Editing a nanobody against a RelE/ParE family toxin

The target was a type II toxin-antitoxin system RelE/ParE family toxin from Cytophagales.

Target sequence: MYQVKLSNRASKTLEKLADGIYERLVDAIHALADNPRPSDCKKLKGQQGYRIRVGEYRVIYDIEDDQLLVFVIDVGHRREIYR

Starting nanobody, numbered sequentially along the chain: QVQLVESGGGSVQAGGSLRLSCAASGNTSGTYIMGWFRQAPGKEREGVAALNTGDGSTYYADSVKGRFTVSLDNAKNTVYLQMNSLKPEDTALYYCAALPARTKRAYPLEAFYNYWGQGTQVTVSA

Co-folded model of the target and the binder:
């Protein structure tokens, strides 16, 4: 099981979300501890990390396999993250 | 805002038992996920057990399953961690933490917890 840490930016974004999307995002992030590379994850092009989709939101994260660590870099709406 | 105070720590010989308490005060009118975490010297803090006060779901780390039990006393706004069959490896500073229950289950990940106690020391001698 991987440890999960959140950046300050990701944590603050989650706190501001409505409960429905918040729950879905927290569930998805928690699932990364068991499987950091779910079938819908993609390695980002041109920057470090991976991305999963939760509705209109994206979770940007990195994986440190040697340390069993998932670090959530950012959470945001798909239009805001790709601006 | 919620304030958390742990108690019940101490020294015990291997094989012994302790019960930790986490008393919650302040704005306790909602449902919460209550987590127990521990940090041994030189190690990262790790989740030990959690309880969602809304749906009763629990989590236990593999290292403590069958030995530790988390429970709630609603009348006292207090969450307990019963620790049986203690081992020297259980020696750590134990923290209580809380997160408003915006989810349907208990989570073991400290990254989500908003409120933290000051910790209570548990020392298990061989």
């Amino acid at each position: 099981m991987y440890q999960v840490k959140l950046s300050n930016r990701a944590s603050k974004t989650l706190e501001k979300l409505a409960d429905g999307i918040y729950e879905r995002l927290v569930d998805a992030i928690h699932a990364l501890a068991d499987n950091p590379r779910p079938s819908d994850c993609k390695k980002l092009k041109g920057q470090q990390g991976y991305r999963i989709r939760v509705g209109e939101y994206r979770v940007i994260y990195d994986i440190e396999d040697d340390q069993l660590l998932v670090f959530v870099i950012d959470v945001g709406h798909r239009r805001e993250i790709y601006r | 805002q919620v304030q958390l105070v742990e108690s019940g720590g101490g020294s015990v010989q291997a094989g012994g038992s302790l019960r930790l308490s986490c008393a919650a005060s302040g704005n306790t009118s909602g449902t919460y996920i209550m987590g127990w975490f521990r940090q041994a010297p030189g190690k990262e803090r790790e989740g030990v057990a959690a309880l969602n006060t809304g749906d009763g779901s629990t989590y236990y780390a593999d290292s403590v399953k069958g030995r530790f039990t988390v429970s709630l006393d609603n009348a006292k706004n207090t969450v307990y961690l019963q620790m049986n069959s203690l081992k020297p490896e259980d020696t750590a500073l134990y923290y209580c933490a809380a997160l408003p229950a915006r989810t349907k289950r208990a989570y073991p990940l400290e990254a989500f917890y908003n409120y933290w106690g000051q910790g209570t020391q548990v020392t298990v001698s061989a």

All structures and binding changes here were computed with a structure prediction model, and none was measured.

The first candidate, L99R in the nanobody's CDR3 loop, was predicted to be neutral. Leucine had only grazed target Y22, whereas the longer arginine hydrogen-bonded to it. Elsewhere, binder P108 lost its packing against target H30, which may have offset the new bond. The starting design remained the reference.

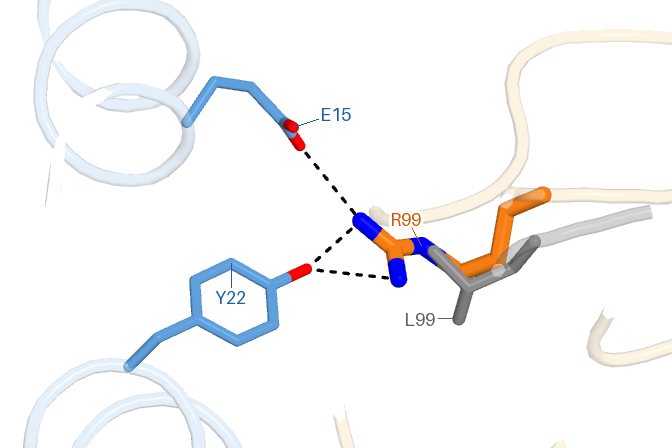
L99R near target E15 and Y22, with the old side chain in gray, the new one in orange and target residues in blue. These views use one predicted model apiece and draw its polar contacts as dashes; the text follows the consensus of the predictions, so the two can differ.

T103V+Y107N, both in CDR3, was predicted to be tolerated, with no net change. Valine kept threonine's packing on target Y22 and E23 and added V26. Tyrosine had packed on target V26, D27 and H30 and hydrogen-bonded to D27, while asparagine only brushed V26 and H30. The separate effects could not be told apart, and the pair was not kept.

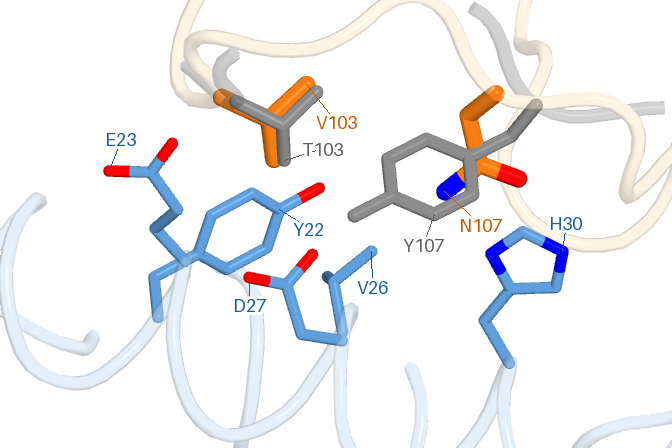
T103V+Y107N with target Y22, E23, V26, D27 and H30.

The CDR3 edit F112R was predicted to be deleterious. Phenylalanine had rested on a hydrophobic patch formed by target L6, V26 and I29. With arginine the model could not place the nanobody reliably, plausibly because burying a charge there is costly.

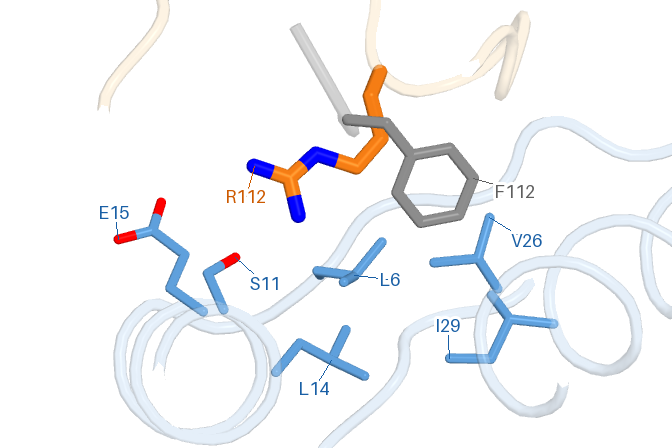
F112R with target L6, L14, V26 and I29.

For P108T, in CDR3, the predicted effect was neutral. Proline had leaned on target H30, and threonine made no consistent contact, so that packing appeared dispensable. The reference was unchanged.

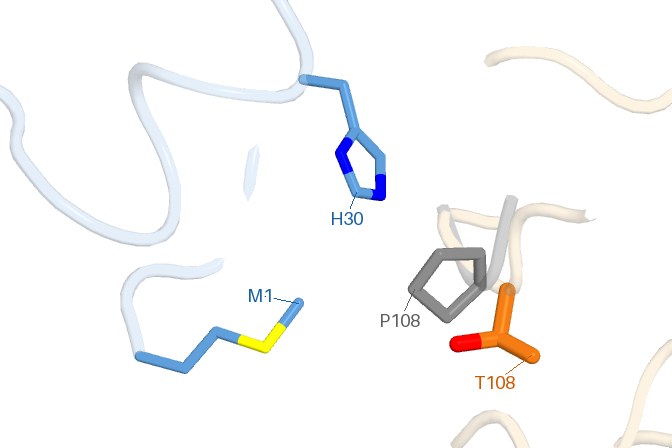
P108T with target M1 and H30.

R102V, also in CDR3, was predicted to be damaging. Arginine had formed a salt bridge with target D19, hydrogen-bonded to the backbone of L17 and packed on Y22. Valine has neither the charge nor the side-chain donors for those bonds, and the binding mode became uncertain.

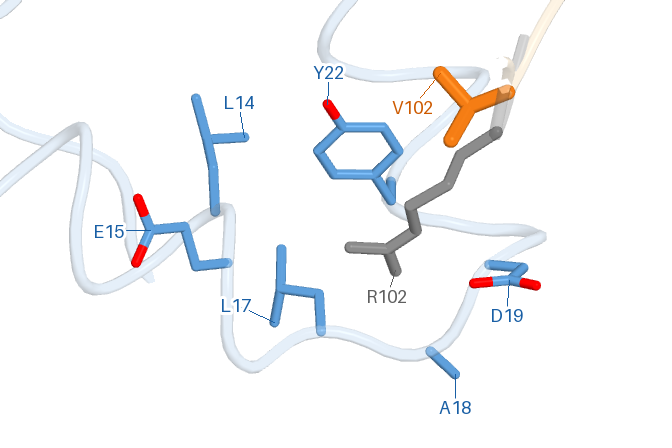
R102V laid onto the reference pose, with target L17, D19 and Y22.

The prediction for F112Y was deleterious. The edit added only a hydroxyl to the ring that lay on target L6, V26 and I29, yet no dependable complex emerged. The patch probably had little room for a polar tip, or no partner for it.

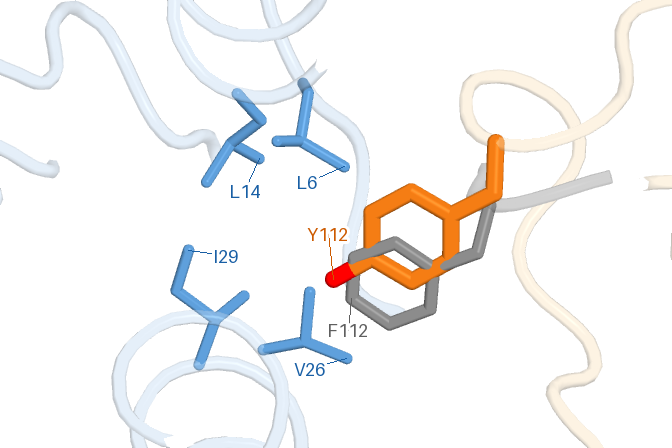
F112Y with target L6, L14, V26 and I29.

In CDR2, Y59I was predicted to be neutral. Tyrosine had made only glancing contact with target M1, and isoleucine had no lasting partner, as might be expected at the rim of an interface. The edit was set aside.

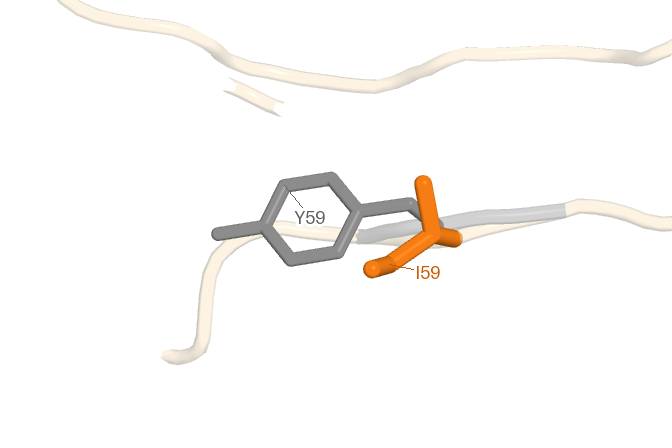
Y59I, with the old binder laid onto the new pose and no target residue close enough to draw.

The CDR3 pair R105K+P108I was predicted to be beneficial and became the reference. Arginine had scarcely reached target D27, but lysine packed against this acidic residue and formed a salt bridge. Isoleucine packed on target M1 and made a backbone hydrogen bond to H30, where proline had only packed. Replacing proline frees a backbone NH and relaxes the loop's geometry, which may have helped. Framework E44 also gained packing on target Q3. Neither edit could be credited alone.

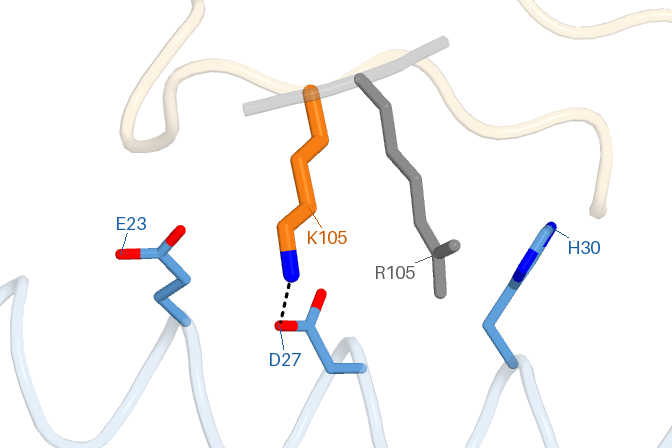
The R105K edit of the pair, with target E23, D27 and H30.

On this new reference, Y107S was predicted to be strongly damaging. Tyrosine had packed on target V26 and H30 and hydrogen-bonded to D27. Serine left the model without a convincing pose, perhaps because it was too short to reach this helix.

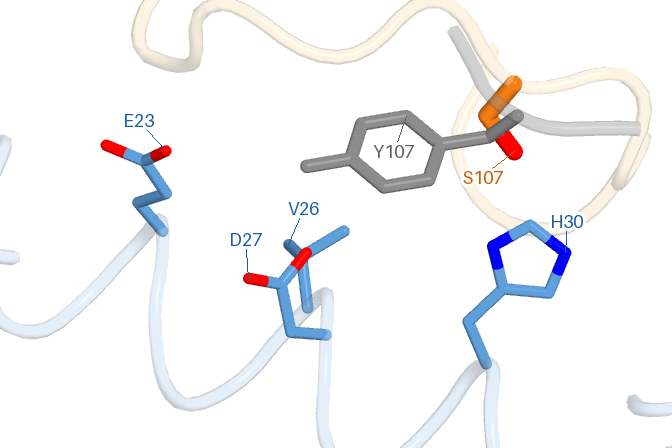
Y107S with target E23, V26, D27 and H30.

T103G was predicted to be deleterious. Threonine had packed on target Y22 and E23, whereas glycine hardly met E23. Binder K104 gained a backbone hydrogen bond to E23, but binder I108 lost its packing on target M1. Removing the side chain likely left a gap and loosened the loop.

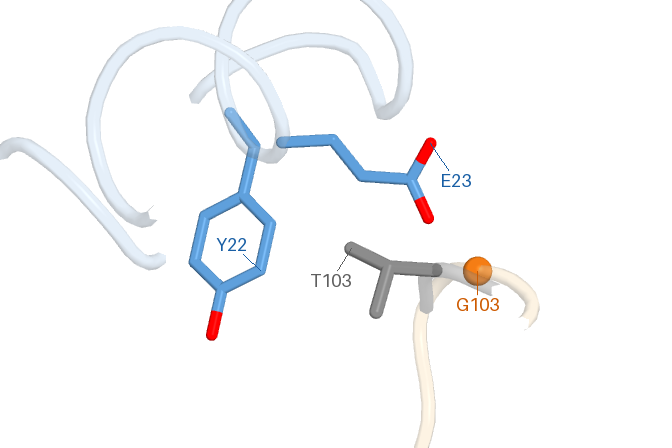
T103G with target Y22 and E23.

Together, I108F+F112N were predicted to be severely deleterious, and no reliable complex was obtained. Isoleucine had contacted target M1 and H30, and the original phenylalanine had covered L6, V26, I29 and H30. A polar amide on that patch was a plausible cause, but the added bulk at binder position 108 could also have contributed.

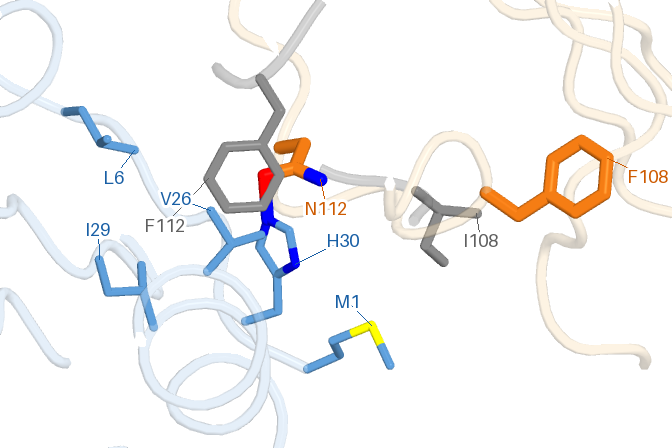
I108F+F112N with target M1, L6, V26, I29 and H30.

For R102L, the prediction was highly damaging. In this reference, arginine hydrogen-bonded to the backbone of target E15 and L17, paired with D19, and packed on D19 and Y22. Leucine could offer only packing, which apparently was not enough to define a pose.

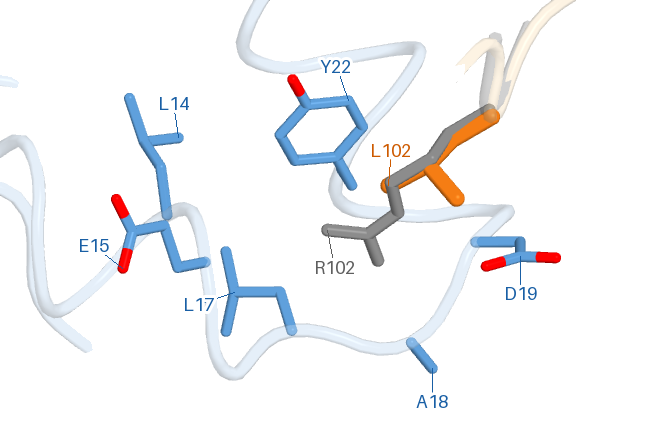
R102L with target E15, L17, D19 and Y22.

R102Y was predicted to be strongly deleterious, and its placement on the target was uncertain. Tyrosine is large and can donate a hydrogen bond, but a neutral hydroxyl presumably could not stand in for a guanidinium group engaging both target D19 and the nearby backbone.

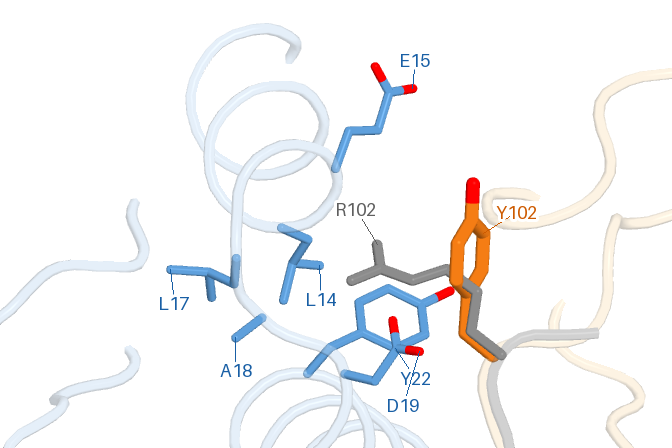
R102Y laid onto the reference pose, with target E15, L17, D19 and Y22.

Y107F was predicted to be tolerated, leaving the reference in place. Phenylalanine kept the packing on target V26 but lost H30 and the hydrogen bond to D27, so that bond seemed inessential. Binder E44, K105 and I108 lost packing on target Q3, D27 and M1, respectively. In exchange, binder L109 reached target I29, F112 reached L14, and the backbone of K104 bonded to E23.

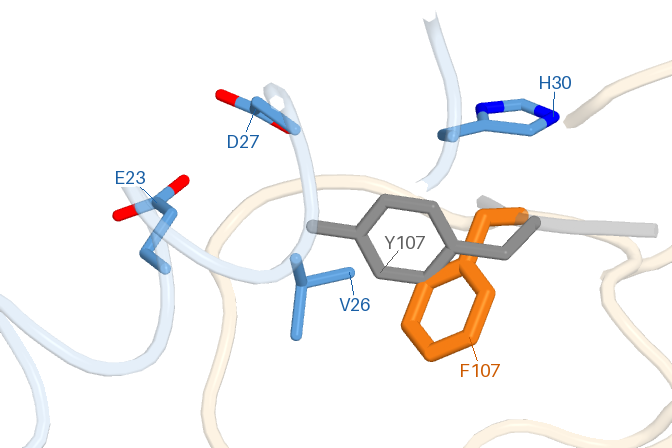
Y107F with target E23, V26, D27 and H30.

F112I was predicted to be advantageous and was carried into the reference. Phenylalanine had packed on target L6, V26, I29 and H30, yet isoleucine only skimmed Y22 and V26. Binder L109 traded target H30 for L6, and Y107 gained packing on D27. Binder E44 and I108 lost their packing on target Q3 and M1, while framework D62 came near the like-charged target D34. These contacts did not readily explain the gain, though a smaller, still nonpolar side chain may have let the loop settle differently.

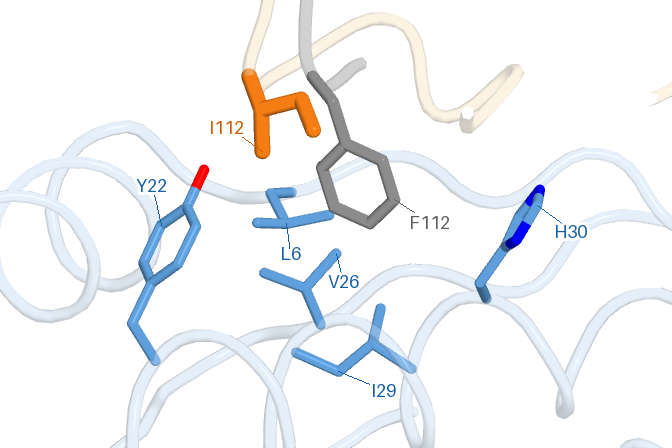
F112I with target L6, Y22, V26, I29 and H30.

Y107N, this time alone, was predicted to be strongly beneficial and became the reference. Asparagine packed only on target H30, giving up tyrosine's contacts with V26 and D27. Binder T103 gained packing on V26, the backbone of K104 bonded to target E23, and L109 moved from target L6 back to H30. Binder K105 lost its salt bridge to D27.

Asparagine may have been small enough to let the loop reseat while still reaching the helix, which serine perhaps could not. The same edit had brought no gain alongside T103V in the starting design, so its value probably depended on the surrounding residues.

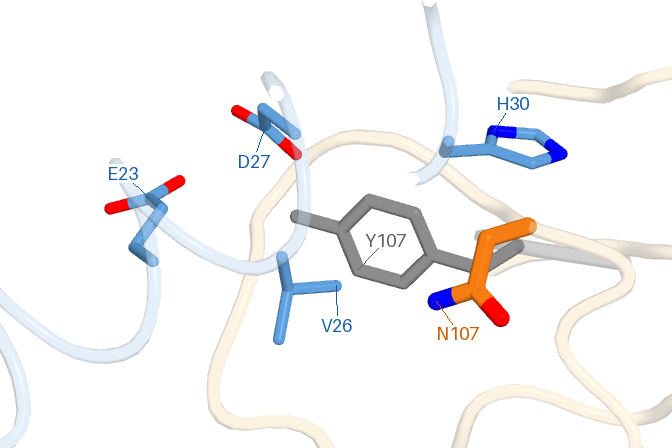
Y107N with target E23, V26, D27 and H30.

The predicted effect of A106W+I108N, both in CDR3, was severely damaging. Alanine had sat just within reach of target H30, and isoleucine had packed on H30 and bonded to it through the backbone. The variant had no trustworthy pose. Crowding by tryptophan, loss of isoleucine's nonpolar surface, or both could have been responsible.

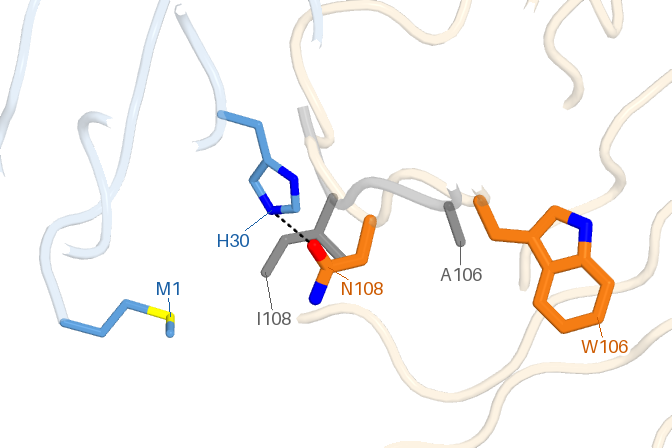
A106W+I108N with target M1 and H30.

R102E was predicted to be highly deleterious, and the model found no clear binding mode. Glutamate reversed the charge that had paired with target D19 and could not donate arginine's hydrogen bonds to the backbone of E15 and L17. Repulsion likely added to the loss.

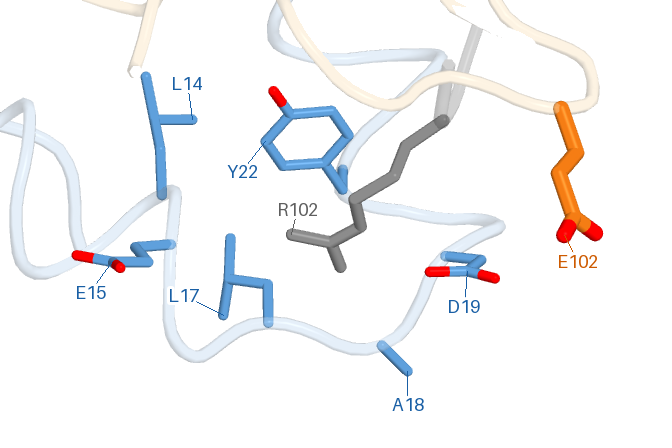
R102E laid onto the reference pose, with target E15, L17, D19 and Y22.

For R102P, the predicted outcome was strongly damaging, again without a settled pose. Proline constrains the backbone, but the simpler inference, fitting every replacement here, was the loss of arginine's bonds to target E15, L17 and D19.

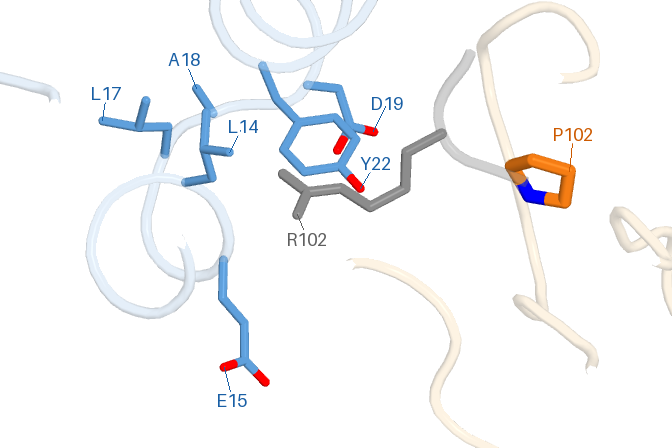
R102P laid onto the reference pose, with target E15, L17, D19 and Y22.

The best design overall carried R105K+Y107N+P108I+F112I. It was predicted to bind far better than the start, with a confidently modelled interface.

Final sequence: QVQLVESGGGSVQAGGSLRLSCAASGNTSGTYIMGWFRQAPGKEREGVAALNTGDGSTYYADSVKGRFTVSLDNAKNTVYLQMNSLKPEDTALYYCAALPARTKKANILEAIYNYWGQGTQVTVSA

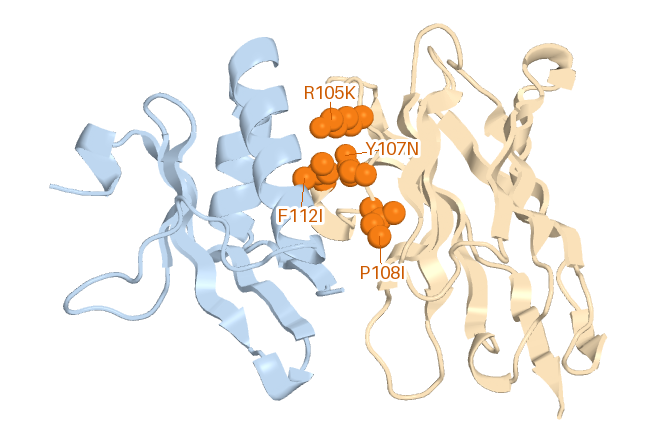
The final complex, with the target in pale blue, the nanobody in pale orange and the side chains that differ from the start as orange spheres.

Against this target, the predictions favored a CDR3 lying along the helix from Y22 to H30, anchored by arginine at binder position 102. That arginine paired with target D19, bonded to the backbone of E15 and L17, and packed on Y22. Every replacement tried was damaging, although lysine was not tested.

Along the helix, the predictions favored a small branched side chain over glycine at binder 103, against target Y22, E23 and V26. They preferred asparagine at binder 107, against H30, at least with isoleucine at 108 and 112. Lysine at 105 and isoleucine at 108 were favored as a pair, though the lysine's salt bridge did not persist. Binder 112 called for a nonpolar side chain near target V26, with isoleucine preferred to phenylalanine.

Other contacts in the final model were never tested by editing. Binder L109 and A111 covered target V4, L6, I29 and H30, and E110 formed a salt bridge with target K5. Backbone hydrogen bonds linked binder K104 to target E23, and framework R45 to target Q3 and K5.

The predictions argued against replacing binder R102, putting glycine at 103 or serine at 107, bringing charged or polar groups to 112, and combining A106W with I108N.